Binder mutations against a PRC-barrel protein

The surface the binder covers is a largely hydrophobic patch, formed by the target's N-terminal residues and nearby strands, loops and short helices, with charged side chains around it. The target is a PRC-barrel domain-containing protein from Methanobacterium, and the sequence may represent just one domain of it.

Target sequence: MKVSEFLGKKVLDKNALELGKVSEMDIEPKKGLMESVIISTGEIAIRKNDLVVTSKDIAEVGDYVLLSIDKQTILDRIQEPEEEEPSKKRINLKKSE

The starting design is a minibinder of 63 residues in three helices: SSEEEDLEEFLEEIAKELTPEEREELEENLKEIKEQPDEETRIRYYKTAAFEFYLAIELRRRS

A model of the two together, with the target as the first chain:
């Protein structure tokens, strides 16, 4: 598997609704865990927001990243009060080609 | 840098759960990554590998 093949994959929710592209991930290196995946929607409008999912929300990875949850579930999580997350290491995933 | 070190550490941890074929692929990628003189390029390559190999492991576990 070549390093650049999966960068910037399109993301679909469980209903095949296109949400955006994978842009970042949060990891815990010493545990070998990917805590969250950030999806860039590419919207320029006033309500531009990245979506956040966990690795548990990913159902398949192929030409697309398919989630096991719908967009509304993701949005509901964003609207809850945020907890402090100082220990997360945010790593940006950009296609290198 | 700490980001490059974190990504290397992450890859070392997940490599323990890779198949022999996947581990060989990761080692080939690591060789290519380490040949890059530019740190930003190395970090980008590390990020791609971390994402792709981790998800392969996690999806396999759910079967």

All structures and binding effects described here come from prediction, and none is an experimental finding. Each step makes one mutation in the binder and compares it with the running best, which is initially the starting design.

Step 1. What does E to L at position 8, in the binder's first helix, do? Result: predicted affinity increases greatly, and this becomes the running best. Neither side chain touches the target consistently, but the binder shifts. Binder L7 reaches target P29, binder N29 meets target K2, and binder E32 forms a salt bridge with that lysine, while contacts with target G32 and V22 are lost. The benefit seems indirect: leucine favors helices and removes a charge from a very acidic stretch, which may steady the binder.

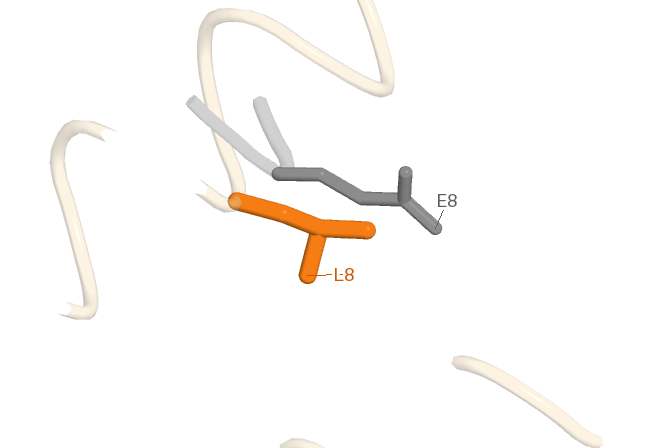
E to L at position 8, with no target residue near enough to draw; close-ups show the old side chain in gray, the new one in orange and target residues in blue. Each close-up shows one of several predicted models, with close polar atoms joined by dashes; the text follows the consensus of the predictions, so the two can differ.

Step 2. How does Y to L at position 54, in the third helix, fare? Result: the modelled interface deteriorates sharply, and the mutation is dropped. The tyrosine rests against target M34, whereas the leucine variant cannot be placed reliably on the target. Leucine's shorter reach may matter, but there are no trustworthy new contacts to check this against.

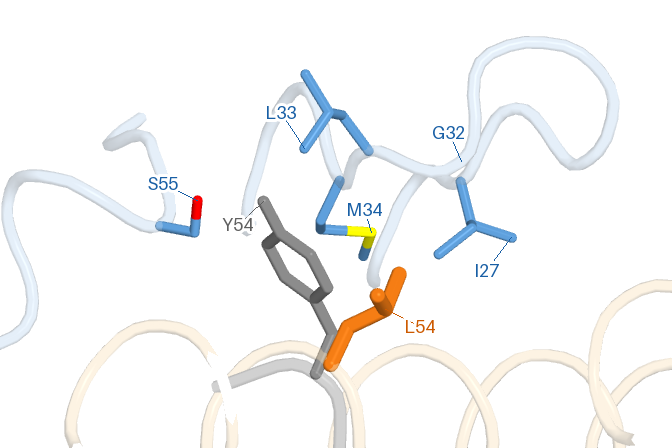
Y to L at position 54, with target I27, G32, L33, M34 and S55.

Step 3. What follows from D to F at position 38, in a binder loop? Result: a large decrease in predicted affinity leaves the running best as it is. The aspartate has no lasting contact with the target, and the variant's binding position is uncertain, so contacts offer no explanation. Aspartate just before a helix often caps it, a job phenylalanine cannot do.

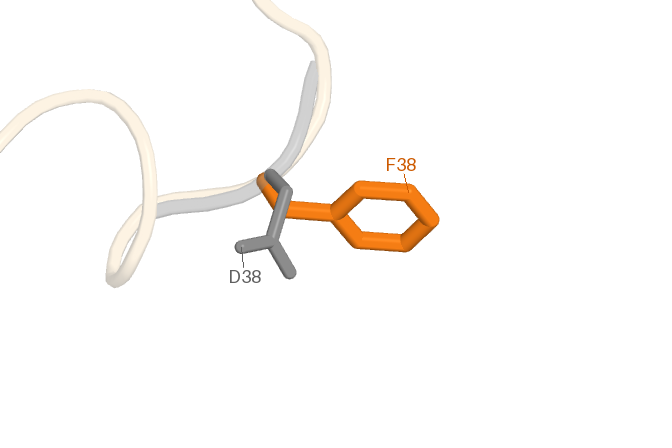
D to F at position 38, overlaid on the earlier design's pose, with no target residue near enough to draw.

Step 4. What about Y to P at position 54? Result: predicted affinity decreases steeply, so tyrosine stays. The ring that touches target M34 is gone, and no dependable binding arrangement emerges. Proline lacks a backbone NH for helical hydrogen bonding and probably distorts the helix that supplies most of the interface.

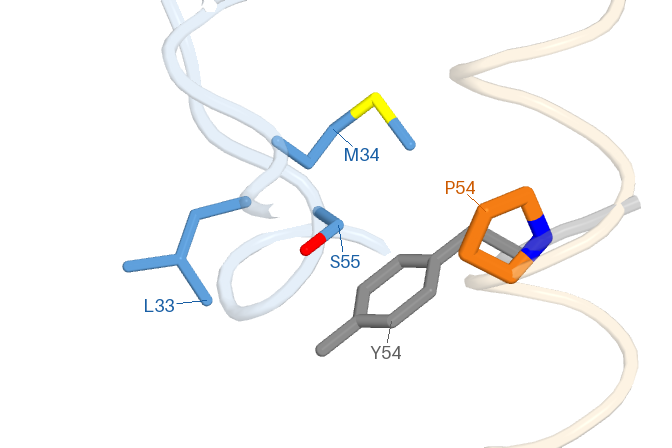
Y to P at position 54, overlaid on the earlier design's pose, with target L33, M34 and S55.

Step 5. What is the effect of F to M at position 10, in the first helix? Result: the modelled interface deteriorates greatly, and the mutation is not kept. Phenylalanine lies against target I27 and G32; with methionine, the prediction does not settle on a convincing complex. A flexible chain may replace the rigid ring poorly in this particular design, though that is only an inference.

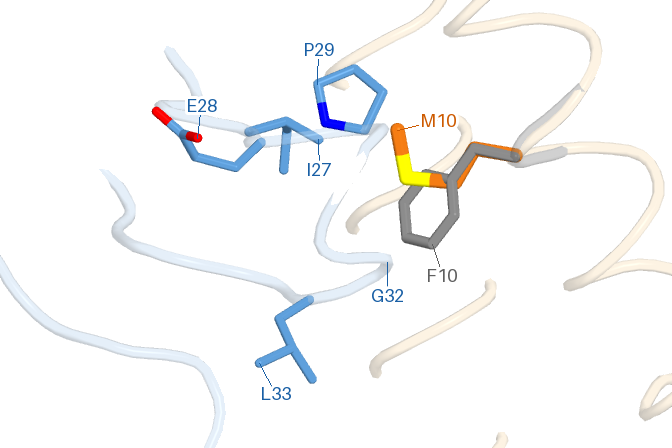
F to M at position 10, overlaid on the earlier design's pose, with target I27, E28, P29, G32 and L33.

Step 6. How does the design respond to Y to D at position 45, in the third helix? Result: predicted affinity decreases by a wide margin, and tyrosine is retained. Its ring covers target V3 and L7, while aspartate only grazes V3. The binder shifts, gaining first-helix contacts with target K30 and G32 but losing the hold of binder N29 on target M1 and K2. A short, charged side chain appears ill suited to this hydrophobic spot.

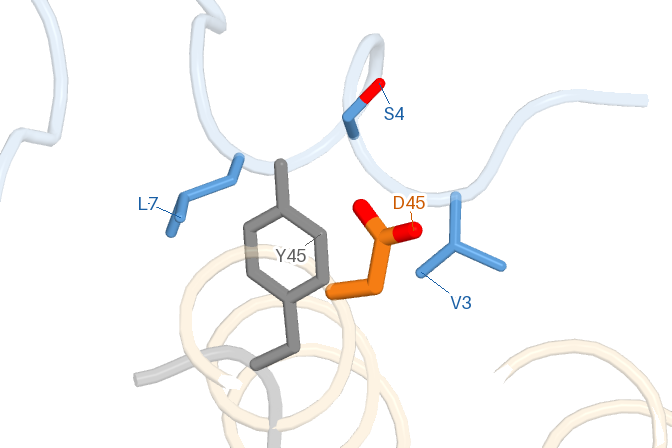
Y to D at position 45, with target V3, S4 and L7.

Step 7. What comes of E to M at position 52, in the third helix? Result: the modelled interface improves, and this is the new running best, carrying L8 and M52. Glutamate touches target M1 and F6 and hydrogen-bonds to the M1 backbone. Methionine gives up that bond but lies against target M1, K2, V3 and F6, probably sparing the cost of burying a charge among nonpolar groups. Nearby, binder F51 and Y54 pick up target E35, and F51 leaves target M34.

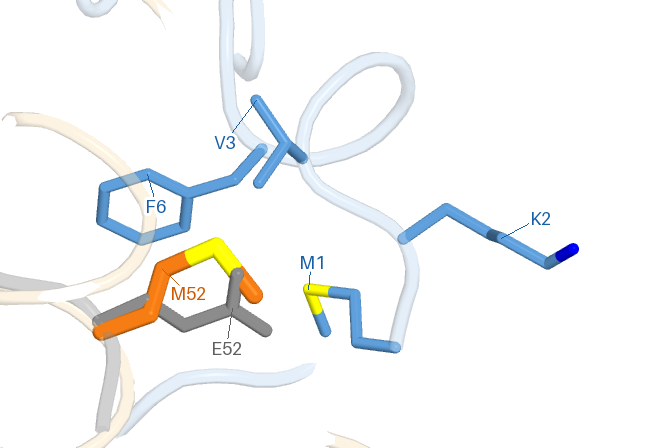
E to M at position 52, with target M1, K2, V3 and F6.

Step 8. What does T to I at position 48, in the third helix, bring? Result: predicted affinity decreases, so threonine remains. Threonine sits among target V3, L7 and M25. Isoleucine keeps these neighbors and adds target F6, while binder Y54 loses touch with target E35. The larger side chain may crowd the site, so an added hydrophobic contact need not be a gain.

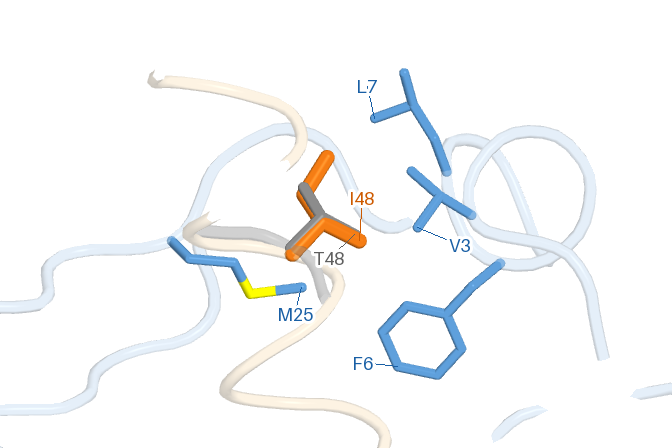
T to I at position 48, with target V3, F6, L7 and M25.

Step 9. How does M to I at position 52 compare? Result: predicted affinity is essentially unchanged, and the running best keeps methionine. Isoleucine still touches target V3 and F6 but no longer M1 or K2, and binder E25 gains a hydrogen bond to the target M1 backbone. Nonpolar cover for V3 and F6 may be the main requirement here.

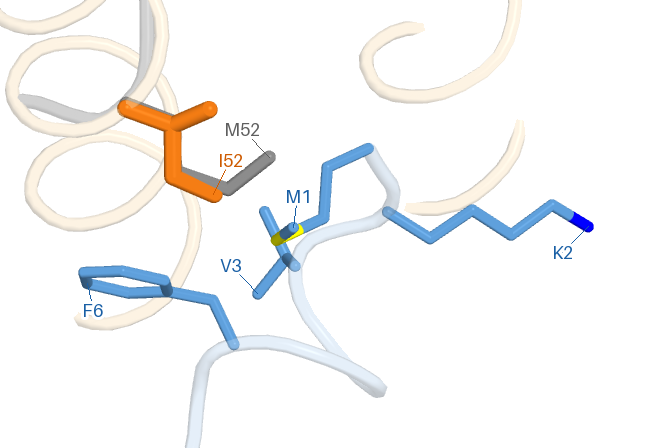
M to I at position 52, with target M1, K2, V3 and F6.

Step 10. What happens with R to L at position 44, early in the third helix? Result: the modelled interface holds level, and the mutation is not adopted. Both side chains touch target L7, but only arginine hydrogen-bonds to the backbone of target S23. That bond seems dispensable, or is offset by a new contact between binder T48 and target F6.

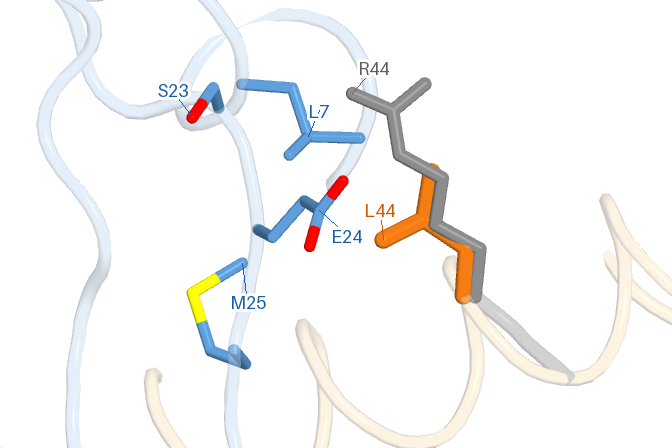
R to L at position 44, with target L7, S23, E24 and M25.

Step 11. What does Y to W at position 54 do? Result: there is no clear change in predicted affinity, so tyrosine stays. In the running best, tyrosine now lies against target L33 and E35. Tryptophan instead meets target M34 and L93, apparently exchanging one set of neighbors for another of similar value.

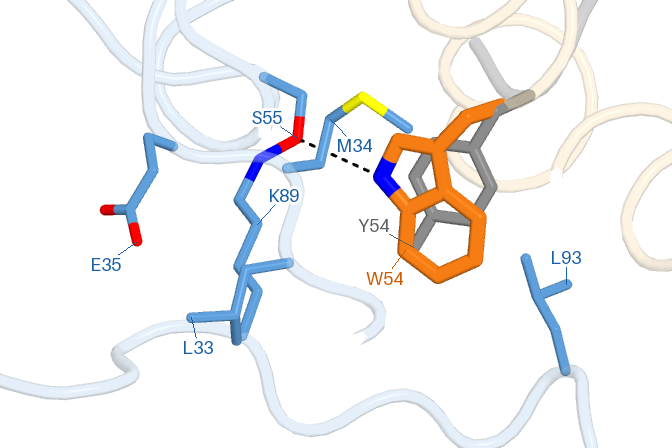
Y to W at position 54, with target L33, M34, E35, S55, K89 and L93.

Step 12. And Y to M at position 54? Result: the modelled interface is about as good as before, and the running best stands. Methionine trades target L33 and E35 for M34, and binder E58 no longer sits close to the like-charged target E35. An aromatic ring seems unnecessary at this position in the current design.

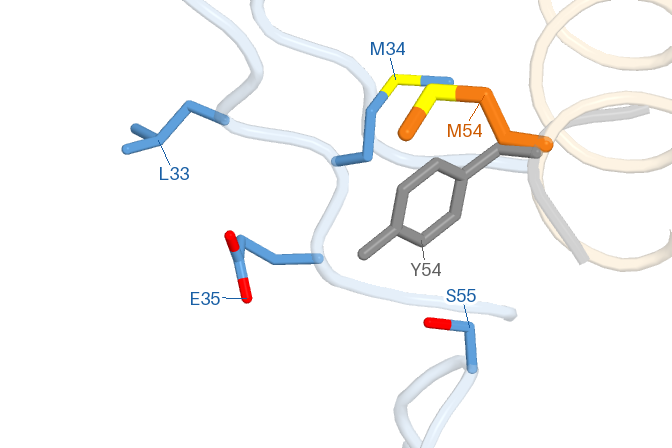
Y to M at position 54, with target L33, M34, E35 and S55.

Step 13. Where does Y to R at position 54 lead? Result: predicted affinity stays much the same, and arginine is not carried forward. It forms a salt bridge with target E35 but gives up target L33. Long side chains of varied chemistry seem acceptable here, unlike the shorter leucine and proline. Those two were tried before M52 was present, however, so the surrounding design may also matter.

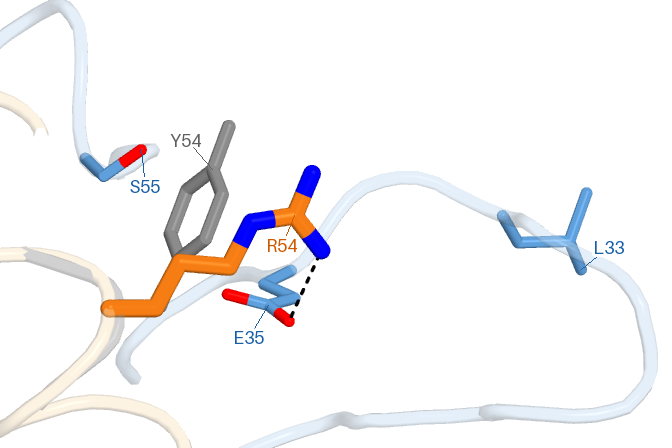
Y to R at position 54, with target L33, E35 and S55.

Step 14. What is the outcome of F to Q at position 10? Result: the modelled interface neither improves nor deteriorates appreciably, and phenylalanine remains. The ring touches target I27, P29 and L33; glutamine keeps only P29 but hydrogen-bonds to its backbone. That bond may compensate, or M52 may have made the design more tolerant since step 5. The methionine result therefore does not establish a need for a ring.

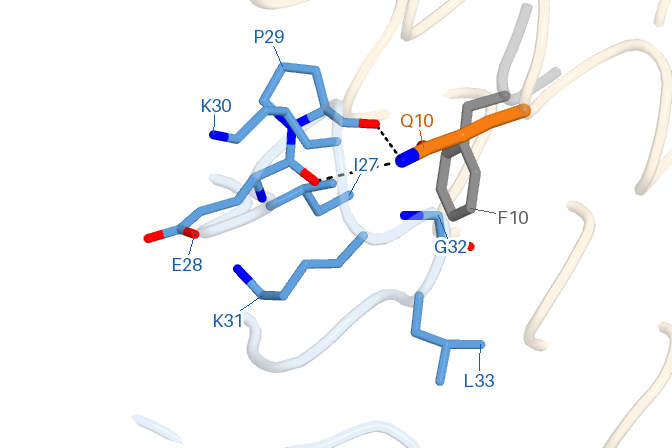
F to Q at position 10, with target I27, E28, P29, K30, K31, G32 and L33.

Step 15. How does E to D at position 32, in the second helix, turn out? Result: predicted affinity shows little change, and glutamate is kept. The shorter aspartate no longer lies along target K2 but preserves the salt bridge to it. Charge pairing probably matters more here than side-chain length.

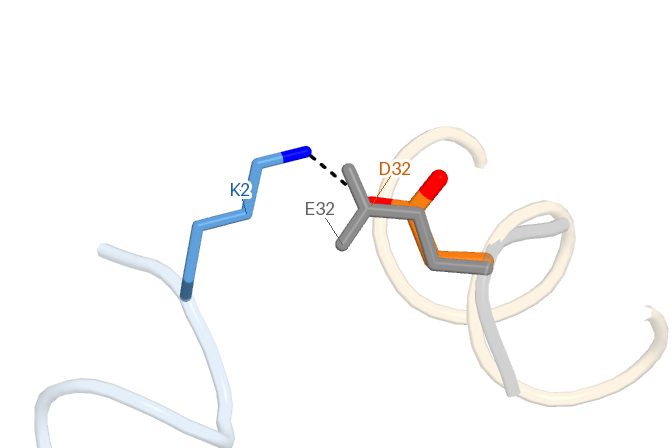
E to D at position 32, with target K2.

Step 16. What about T to V at position 48? Result: the modelled interface is comparable, so threonine stays. Like isoleucine, valine adds target F6 to the contacts with V3, L7 and M25, but it is close to threonine in size and shape. This suggests that the hydroxyl is optional and that bulk is what the site restricts.

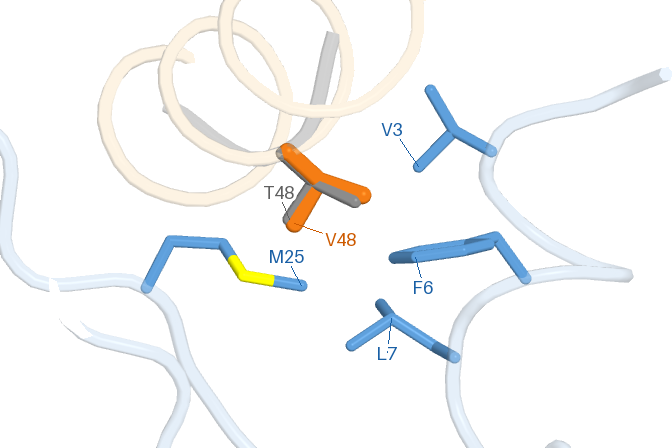
T to V at position 48, with target V3, F6, L7 and M25.

Step 17. What follows from M to R at position 52? Result: predicted affinity decreases, and methionine holds its place. Arginine touches target F6 and V61 but abandons M1, K2 and V3. With both glutamate and arginine faring worse than methionine, and isoleucine matching it, the site appears to prefer a nonpolar side chain to a charge of either sign.

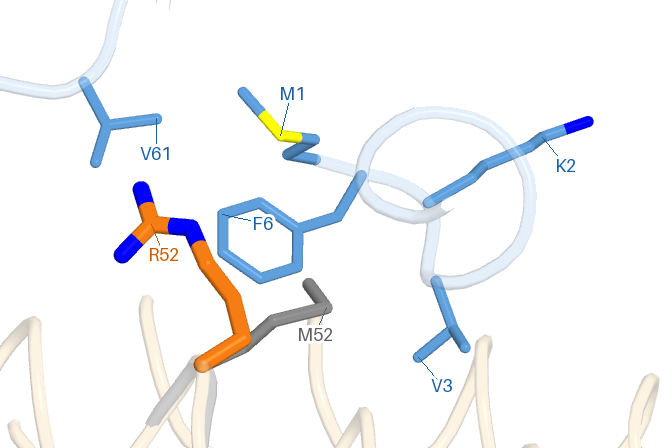
M to R at position 52, with target M1, K2, V3, F6 and V61.

Step 18. What does T to L at position 48 do? Result: the modelled interface deteriorates, leaving the running best unchanged. Leucine keeps target V3, L7 and M25 and adds F6, but binder F51 and Y54 both lose target E35. As with isoleucine, extra bulk plausibly disturbs how the third helix sits.

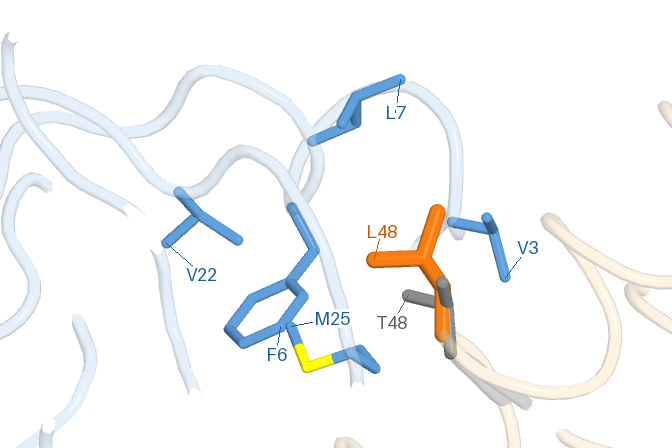
T to L at position 48, with target V3, F6, L7, V22 and M25.

Step 19. What is the effect of N to Y at position 29, in the second helix? Result: a large decrease in predicted affinity, and asparagine stays. Asparagine hydrogen-bonds to the backbone of target M1 and V3 and touches K2. Tyrosine bonds to the backbone of M1 and K2 instead and touches K2 and V3. Meanwhile binder E32 loses its salt bridge to target K2, and binder Y45 loses target V3, suggesting that the ring displaces useful neighbors.

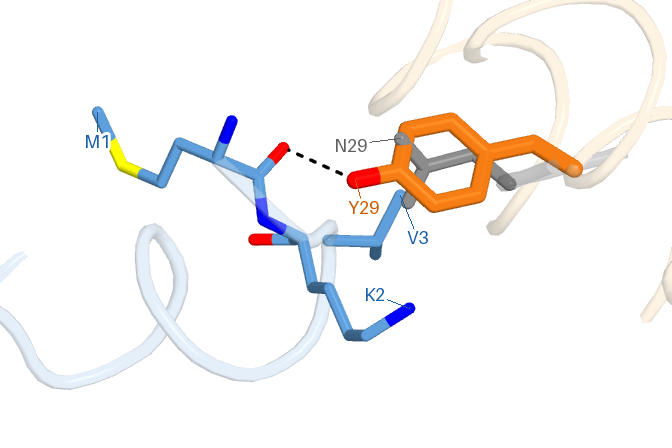
N to Y at position 29, with target M1, K2 and V3.

The overall best design comes from step 7 and carries E to L at position 8 and E to M at position 52. Its predicted affinity is far higher than that of the start, and its interface is modelled with confidence.

Final sequence: SSEEEDLLEFLEEIAKELTPEEREELEENLKEIKEQPDEETRIRYYKTAAFMFYLAIELRRRS

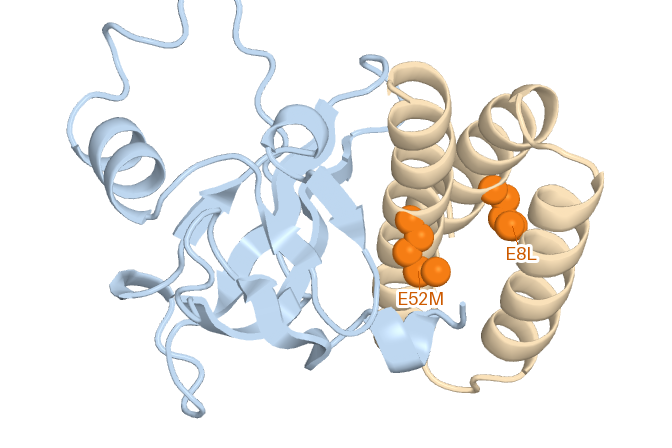
The whole final complex, with the target in pale blue, the binder in pale orange and the side chains that differ from the start as orange spheres.

The predictions favor a binder whose third helix covers the hydrophobic patch around target V3, F6, L7 and M25 with well-fitted side chains. That means tyrosine rather than aspartate at binder position 45, a small threonine or valine at 48, and a nonpolar methionine or isoleucine at 52. Binder F51 and L55 extend the cover toward target V37 and I58, and binder E58 and R62 hydrogen-bond around target S55, though none of these was varied.

At the target's N-terminus, the predictions favor a compact asparagine at binder position 29 for backbone hydrogen bonds, with an acidic residue at 32 to pair with target K2. The edges are more permissive in the final design: binder position 54 accepts several long side chains, 10 takes phenylalanine or glutamine, and 44 takes arginine or leucine. Away from the interface, leucine is favored over glutamate at 8, and aspartate over phenylalanine at 38.

The changes to avoid, on these predictions, are charge at binder positions 45 and 52, extra bulk at 48 and a large ring at 29. Leucine or proline at 54 and methionine at 10 also fare badly, although they were tried only before M52 was introduced.